# Tuning a minibinder against a Chromatiaceae peptidase-domain protein

The target is a peptidase S24/S26A/S26B/S26C domain-containing protein from Chromatiaceae.

Target sequence: MKLHHQQAVLGPDGCLAAALDDGEQVVLRVTGDCMTPDLQDRAKVRVARSRLFVPGDVVAFYSVHQHRLMMHRFLGYVRSHGQWKLMTMADRGVRPDPLVAWPGVLGRVVAQSDRAYQVAPGKRLLAVGRYIVFCSRLLARHR

Starting binder: MSKKEKFIKAIKEFVEESKKKEEPFYKKNIEIDGFKLELRLAKNDGEHHFYVIIKNPKTNKRKAAIEVDANDEELEEVFEKAEKILQ

In silico complex, binder last:
Amino acid sequence: MKLHHQQAVLGPDGCLAAALDDGEQVVLRVTGDCMTPDLQDRAKVRVARSRLFVPGDVVAFYSVHQHRLMMHRFLGYVRSHGQWKLMTMADRGVRPDPLVAWPGVLGRVVAQSDRAYQVAPGKRLLAVGRYIVFCSRLLARHR
Amino acid sequence: MSKKEKFIKAIKEFVEESKKKEEPFYKKNIEIDGFKLELRLAKNDGEHHFYVIIKNPKTNKRKAAIEVDANDEELEEVFEKAEKILQ
Repeated sequence: MKLHHQQAVLGPDGCLAAALDDGEQVVLRVTGDCMTPDLQDRAKVRVARSRLFVPGDVVAFYSVHQHRLMMHRFLGYVRSHGQWKLMTMADRGVRPDPLVAWPGVLGRVVAQSDRAYQVAPGKRLLAVGRYIVFCSRLLARHR
Repeated sequence: MSKKEKFIKAIKEFVEESKKKEEPFYKKNIEIDGFKLELRLAKNDGEHHFYVIIKNPKTNKRKAAIEVDANDEELEEVFEKAEKILQ
């Protein structure tokens, strides 16, 4: 508990979250091809603070599981251990990420390479569909 | 040496210094020619990630945070952004 908070404060997501709270811009570089074609490898993206996501948005977050900053597609909210968490998934992935707790959330990708980033309706529909499938799988495994 | 050249050199020196560190997270606050910067390294997944945080020198508020590869073109853009924040 305290260790994860210290990592957030000392790591890039801690200082990046503070910059977003001051109303300023955070610019990150995409790593890898996991979000292609929407987000290209090494492209610069701007992230804005957001407290509400809709399916299809791209969330920038710090993964305590992977120990790195990630930018993946938001599928929907899941209640886990008395808290609402975010289900996210790489566009080219086959399963969702470990659920994202709010302290790790930086914000929503709003621009790529100086152009506003707009989520195609098809990407939003796919995100909804994936959310339903994977939530159904979670419920089927619940005891 | 120009303000721009000093700015870029300081960031490149941090990048080289931080590569020698054992810690997975490393930061250094610097002040140079009126700029107040927080420079950071994160070692994740076998990769080094470098961030330049530009602060308002009067309020100490973080105004921008930019991930860089530390090439000259990119750092010139960061310098220009830092100048806008300073004025």

Every structure and outcome here comes from computational prediction, and none is measured.

## Variant 1: Asp69Ser

The binder's Asp69 sits in a loop and forms salt bridges with the target's Arg29 and Arg42. Binding with Asp69Ser is predicted to worsen, so the starting design stays.

The variant has no reliable modelled position on the target. Serine cannot supply the negative charge that complements these arginines, which is the likely problem.

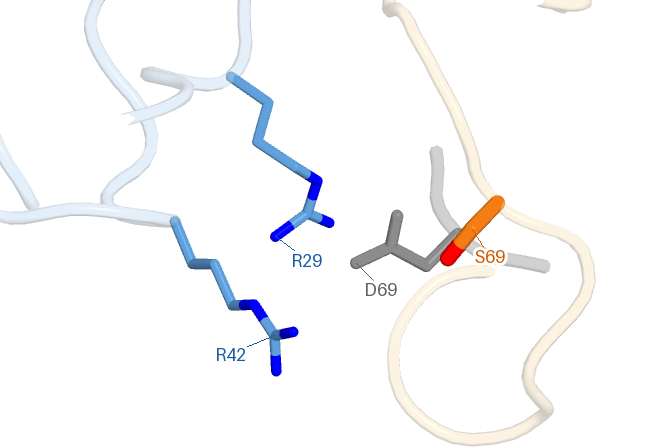
Asp69Ser beside the target's Arg29 and Arg42, with the old side chain in gray, the new one in orange and target residues in blue. These views use one predicted model apiece and draw its polar contacts as dashes; the text counts only contacts that most of the models share.

## Variant 2: Ala64Ser, Glu67Gln, Lys81Ser

In the binder's fourth strand, Ala64 grazes the target's Glu24 and Gln25. Glu67 pairs backbones with the target's Val27, lies against Leu28 and Arg29, and hydrogen bonds to the Arg29 backbone. The binder's Lys81, in its second helix, hydrogen bonds to the target's Gln25.

Carrying these changes, the design is probably a weaker binder than the start, and they are dropped. Its placement is uncertain. Losing the charge near Arg29 or the bond to Gln25 could matter, but the effects cannot be separated.

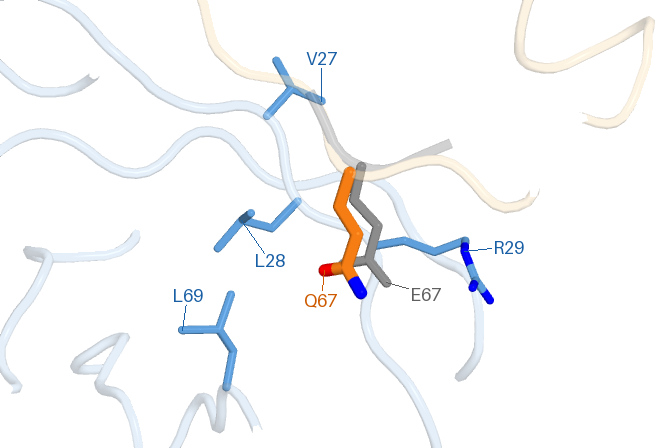
Glu67Gln with the target's Val27, Leu28, Arg29 and Leu69.

## Variant 3: Lys63Ile

Lys63, in the binder's fourth strand, rests against the target's Glu24 and forms a salt bridge with it. The modelled interaction made by the Lys63Ile variant loses strength against the starting design, which remains the best so far.

No convincing complex emerges. A branched, purely hydrophobic side chain is plausibly a poor neighbour for a carboxylate.

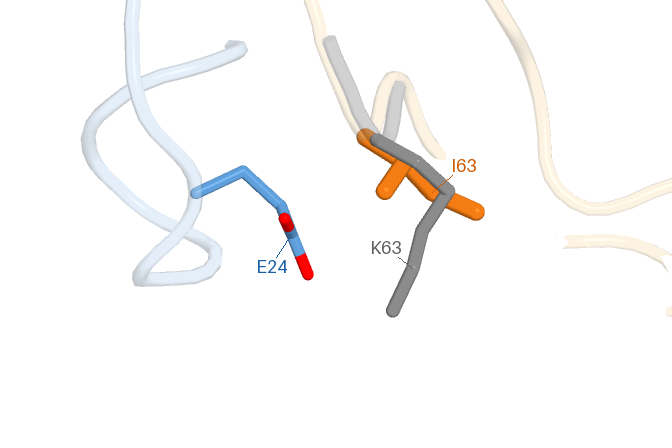
Lys63Ile next to the target's Glu24.

## Variant 4: Asp45Tyr

The binder's Asp45 is a loop residue with no consistent target contact. With Asp45Tyr introduced, predicted affinity falls, and the aspartate stays.

The prediction cannot settle on a binding arrangement, and the old contacts do not explain why. One possibility is that an acid suits the neighbourhood of the target's Arg68.

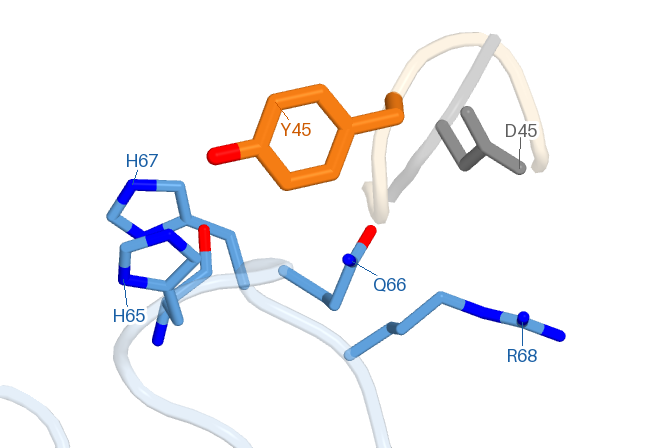
Asp45Tyr laid onto the earlier design's pose, near the target's His65, Gln66, His67 and Arg68.

## Variant 5: Arg40Phe, Ala42Tyr, Arg62Ala

In the binder's second strand, Arg40 touches the target's Leu10 and Cys15 and hydrogen bonds to the Leu10 backbone, while Ala42 makes no lasting contact. The binder's loop residue Arg62 meets the target's Cys15 and Ala19, and its backbone bonds to Asp22.

This variant's affinity is estimated to be higher than that of the start, making it the best design so far.

Phe40 settles against the target's Pro12, Cys15 and Leu16. Tyr42 also meets Pro12 and hydrogen bonds to the His67 backbone, while Ala62 keeps the backbone bond to Asp22. Aromatic rings probably suit this largely nonpolar helix face, though no single change can take the credit.

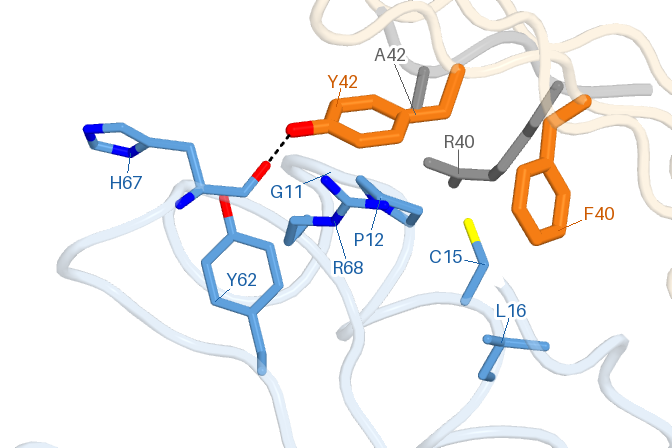
Arg40Phe and Ala42Tyr among the target's Gly11, Pro12, Cys15, Leu16, Tyr62, His67 and Arg68.

## Variant 6: Glu67Ile

The binder's Glu67 pairs with the target's Val27, contacts Leu28 and Arg29, and offers its side chain to the Arg29 backbone. Binding with Glu67Ile is expected to worsen, so variant 5 remains the base.

Ile67 preserves the strand pairing, lies against Val27, Leu28 and Arg29, and adds a backbone bond to the target's Lys44. The hydrogen bond to Arg29 disappears, however. Extra hydrophobic contact apparently cannot replace a carboxylate beside these basic residues.

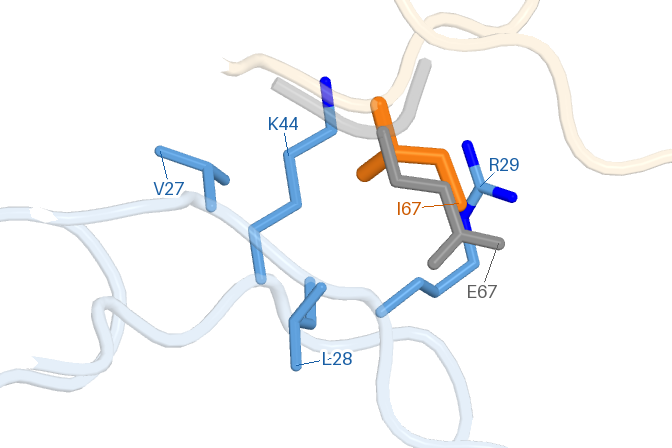
Glu67Ile with the target's Val27, Leu28, Arg29 and Lys44.

## Variant 7: Phe25Leu

Phe25, in the binder's first strand, leans on the target's Gly11, Pro12 and Cys15. Carrying Phe25Leu, the design is predicted to be a stronger binder, and it becomes the best design so far.

Leu25 only brushes Leu10, Gly11 and Pro12, while the binder's Tyr51 gains contact with the target's Leu69. With Phe40 and Tyr42 already around Pro12, a smaller neighbour may let the surfaces fit together more comfortably.

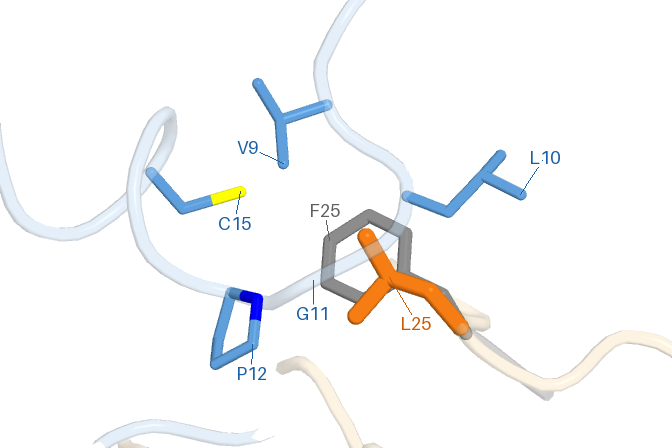
Phe25Leu near the target's Val9, Leu10, Gly11, Pro12 and Cys15.

## Variant 8: Lys63His

The binder's Lys63 still forms its salt bridge with the target's Glu24. The interaction made by the Lys63His variant keeps about the same computed strength, and variant 7 stays in place.

His63 makes only glancing contact with Glu24, so the salt bridge looks dispensable here. Histidine is polar, which may be why it is tolerated where isoleucine, in an earlier design, is not.

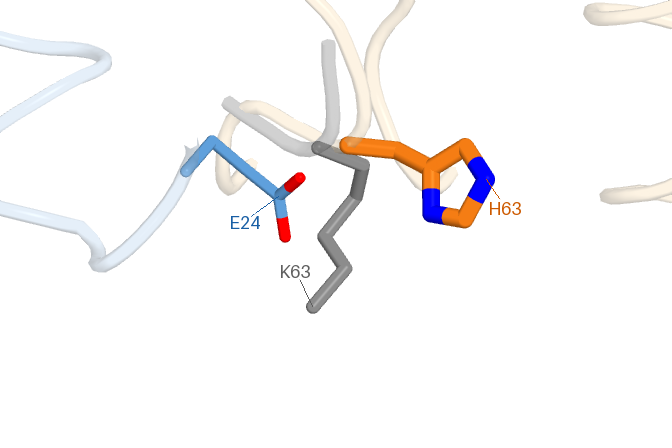
Lys63His beside the target's Glu24.

## Variant 9: Ala62Lys

The binder's Ala62 touches the target's Ala19 and bonds through its backbone to Asp22. With Ala62Lys introduced, predicted affinity falls sharply, and the change is discarded.

Lys62 keeps those contacts and reaches Ala18, but forms no salt bridge with Asp22. Elsewhere, the binder's Glu47 loses its salt bridge to the target's Arg68, Tyr51 leaves Leu69, and Lys61 leaves Asp22. The long side chain may shift the whole binder, costing more than it adds locally.

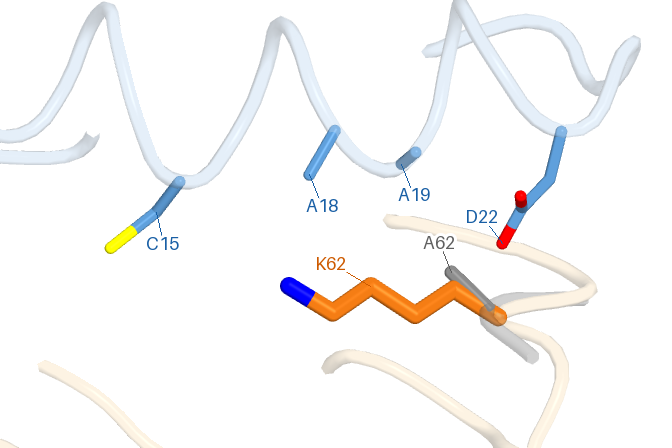
Ala62Lys with the target's Cys15, Ala18, Ala19 and Asp22.

## Variant 10: Ile53Val, Ala62Met, Lys63Asn

Ile53, in the binder's third strand, contacts the target's Cys15. The binder's Ala62 meets the target's Ala19 and Asp22, and Lys63 pairs with Glu24.

This variant's affinity is estimated to be far lower than that of the best design so far, which remains variant 7. No dependable pose is found. Valine may fall short of Cys15, and methionine puts another long, flexible chain at position 62, but neither is tested alone.

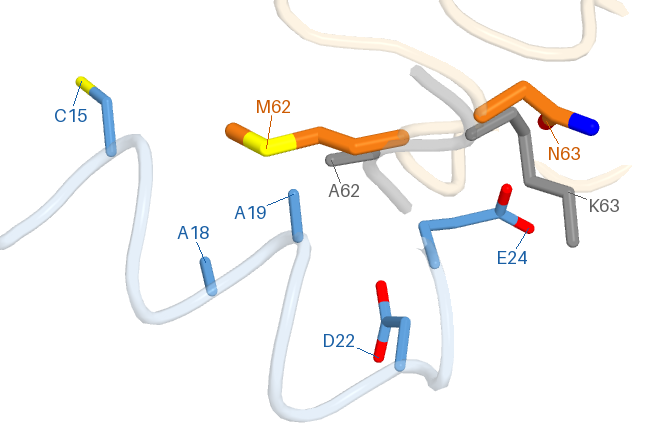
Ala62Met and Lys63Asn near the target's Cys15, Ala18, Ala19, Asp22 and Glu24.

## Variant 11: Leu25Met, Tyr42Ile, Tyr51Trp

The binder's Leu25 skims the target's Leu10 to Pro12. Tyr42 contacts the target's Gly11, Pro12 and His67, hydrogen bonding to the His67 backbone. Tyr51, in the binder's third strand, covers Pro12, Leu16 and Leu69.

Modelled binding with these changes worsens greatly, and none is kept.

Met25 now meets the target's Ala8, Ile42 meets His5, and Trp51 touches Leu16, Leu28 and Leu69. Positions 40, 42 and 51 all lose contact with Pro12, and the bonds from Tyr42 to His67 and Ala62 to Asp22 vanish. Together, the changes seem to dismantle the aromatic cluster around Pro12.

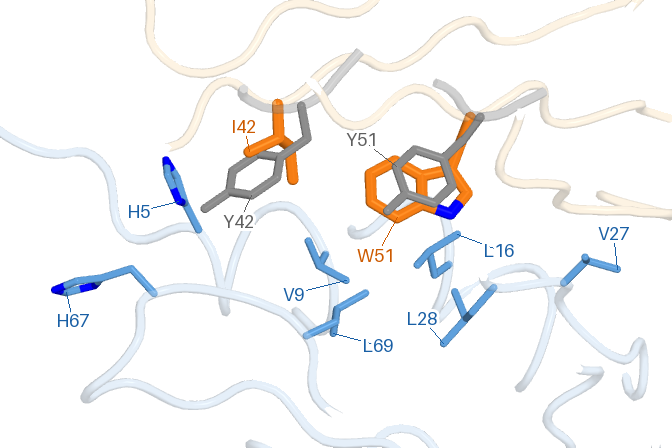
Tyr51Trp and Tyr42Ile with the target's His5, Val9, Leu16, Val27, Leu28, His67 and Leu69.

## Variant 12: Lys61Asn

The binder's loop residue Lys61 lies against the target's Asp22. Carrying Lys61Asn, the design is predicted to be a much weaker binder than variant 7, so lysine stays.

Asn61 hardly reaches Asp22. Removing a positive charge near an acid may contribute, but this small difference in contacts does not fully explain so large a drop.

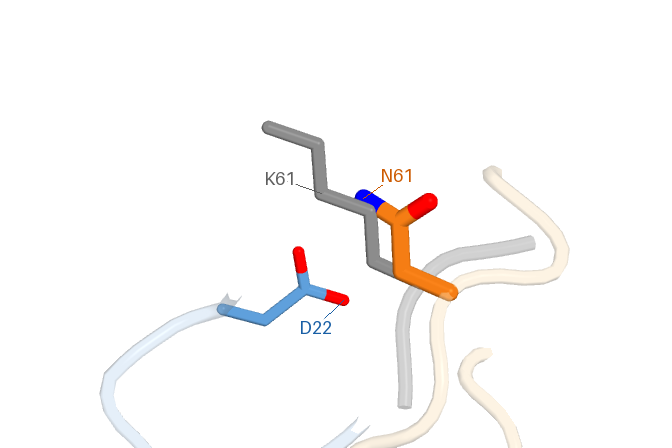
Lys61Asn next to the target's Asp22.

## Variant 13: Lys63Asn, Ala65Ser, Asp69Glu

The binder's Lys63 pairs with the target's Glu24, and Asp69 with Arg29 and Arg42. Between them, Ala65 in the fourth strand touches the target's Val26 and bonds backbone to backbone with Val27.

The predicted interaction loses a great deal of strength against variant 7, and the changes are left behind.

Ser65 and Glu69 retain their predecessors' contacts. Asn63 only grazes Glu24, and the binder's Glu47 loses the target's Arg68. Since histidine gives up the Glu24 bridge at little cost, that loss alone is an unlikely explanation. A hydroxyl beside Val26 or the longer acid might fit poorly, but the cause is unresolved.

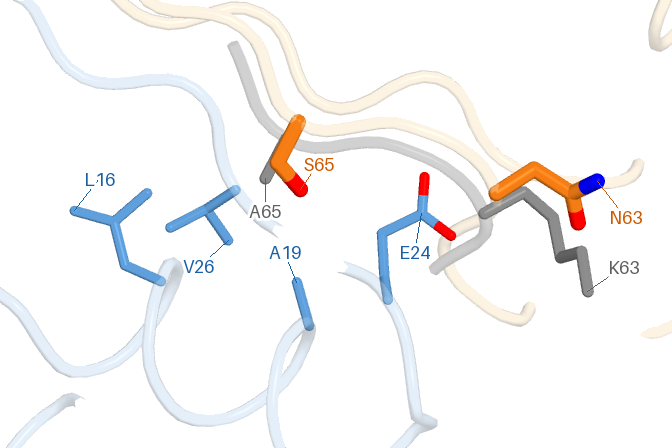
Ala65Ser and Lys63Asn with the target's Leu16, Ala19, Glu24 and Val26.

## Variant 14: Ala62His

The binder's Ala62 rests on the target's Ala19, with a backbone bond to Asp22. With Ala62His introduced, computed affinity rises, and this becomes the best design so far.

His62 lies across Ala18, Ala19 and Asp22, keeps the backbone bond, and adds a side-chain hydrogen bond to Asp22. The binder's Lys61 draws back from that residue. Compared with lysine, the compact ring seems better shaped to cover the helix while engaging the acid.

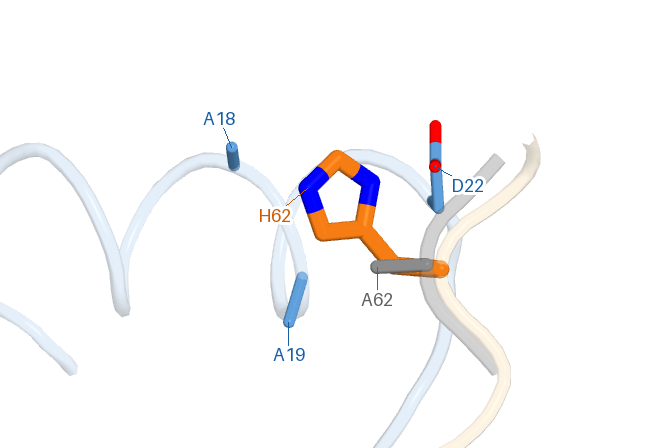
Ala62His beside the target's Ala18, Ala19 and Asp22.

## Variant 15: Glu47Met, Lys61Arg, Ala64Met

Glu47, in the binder's third strand, forms a salt bridge with the target's Arg68. The binder's Lys61 and Ala64 lightly touch the target's Asp22 and Glu24, respectively.

This variant's affinity is estimated to be lower than that of variant 14, which stays.

Arg61 gains a salt bridge and a hydrogen bond with Asp22, but Met47 merely brushes the target's Thr31 and Met64 finds no steady partner. The binder's Ile53 also loses Cys15, and Glu67 loses Leu28. These losses and the missing Arg68 bridge may outweigh the gain, leaving Arg61's own effect unknown.

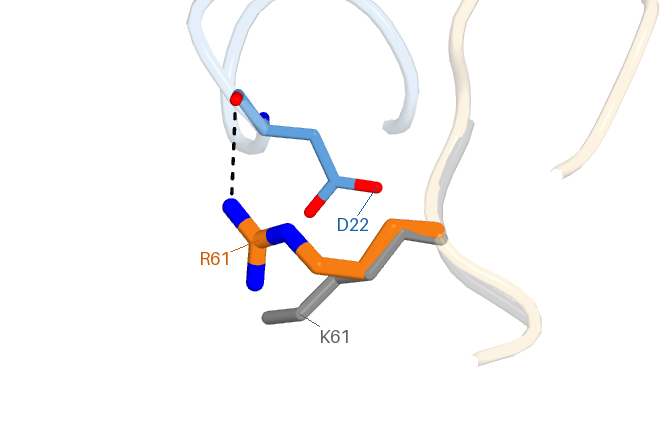
Lys61Arg with the target's Asp22.

## Variant 16: Tyr42Asp, Ile66Trp, Glu67Phe

The binder's Tyr42 contacts the target's Gly11, Pro12 and His67, with hydrogen bonds to Tyr62 and the His67 backbone. In the fourth strand, Ile66 rests on the target's Val27, while Glu67 contacts Leu28 and bonds to Val27, Arg29 and Lys44.

Binding with these changes is predicted to worsen severely, so variant 14 stands. The complex cannot be modelled with confidence. Replacing the ring near Pro12 with a charge while crowding the paired strand probably disturbs both regions.

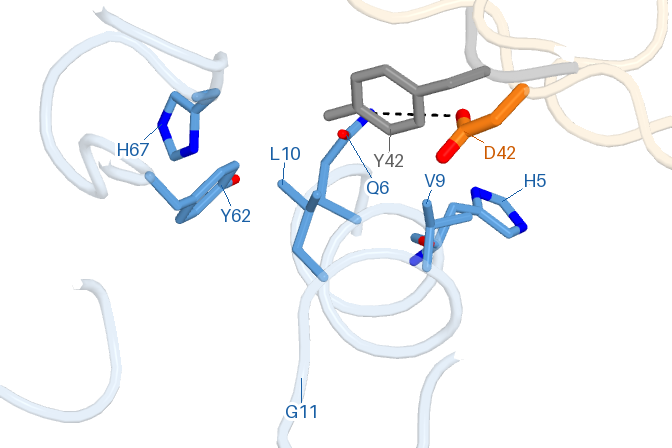
Tyr42Asp near the target's His5, Gln6, Val9, Leu10, Gly11, Tyr62 and His67.

## Variant 17: His49Ser, Lys63Tyr, Glu67Tyr

His49, in the binder's third strand, just reaches the target's Thr31. The binder's Lys63 pairs with the target's Glu24, and Glu67 runs along Val27 to Arg29 and bonds to Lys44.

Carrying these changes, the design is expected to bind far more weakly than variant 14, and they are set aside. Its position on the target is unclear. The result fits a preference for glutamate at position 67, though the other changes may contribute.

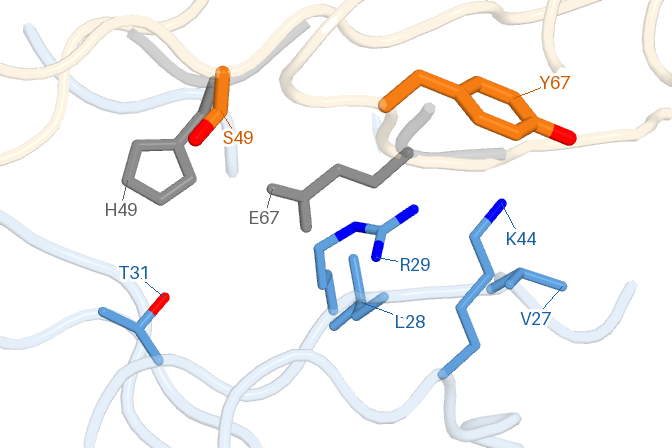
Glu67Tyr and His49Ser laid onto the earlier design's pose, with the target's Val27, Leu28, Arg29, Thr31 and Lys44.

## What this target wants

The best design overall is variant 14, carrying Phe25Leu, Arg40Phe, Ala42Tyr and Arg62His. Its interface is confidently modelled, and it is predicted to bind far better than the start.

Final binder: MSKKEKFIKAIKEFVEESKKKEEPLYKKNIEIDGFKLELFLYKNDGEHHFYVIIKNPKTNKHKAAIEVDANDEELEEVFEKAEKILQ

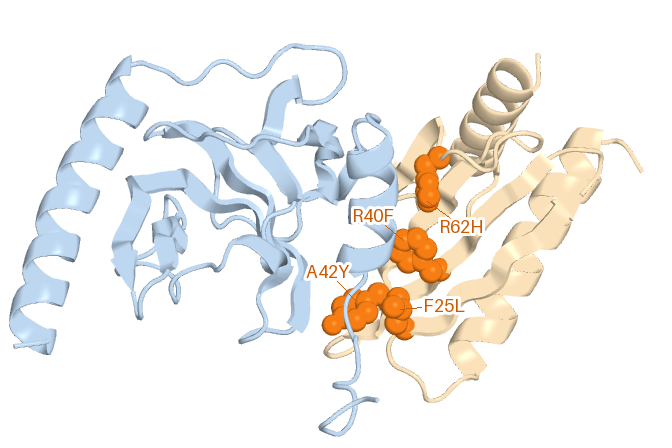
The whole final complex, with the target in pale blue, the binder in pale orange and side chains that differ from the start as orange spheres.

The predictions favor a nonpolar cover for the target's Pro12, Cys15 and Leu16, supplied by the binder's Phe40, Tyr42, Tyr51 and Ile53. Tyr42 adds hydrogen bonds to the target's Tyr62 and His67. Beside this cluster, leucine does better than phenylalanine at position 25.

They also favor strand pairing with the target's Val27 through the binder's Ala65 and Glu67, with Ile66 lying against it. Acids complement the target's basic residues: Asp69 meets Arg29 and Arg42, Glu74 meets Arg29 and Lys44, and Asp45 and Glu47 both reach Arg68 in the final model. Near the target's Asp22 and Glu24, the preferred choices are lysine at 61, histidine at 62, and lysine or histidine at 63.

The single changes to avoid, by these predictions, are tyrosine at 45, asparagine at 61, lysine at 62, isoleucine at 63 or 67, and serine at 69. Replacing Tyr42 or Glu47 also looks risky, although that evidence comes only from combined changes.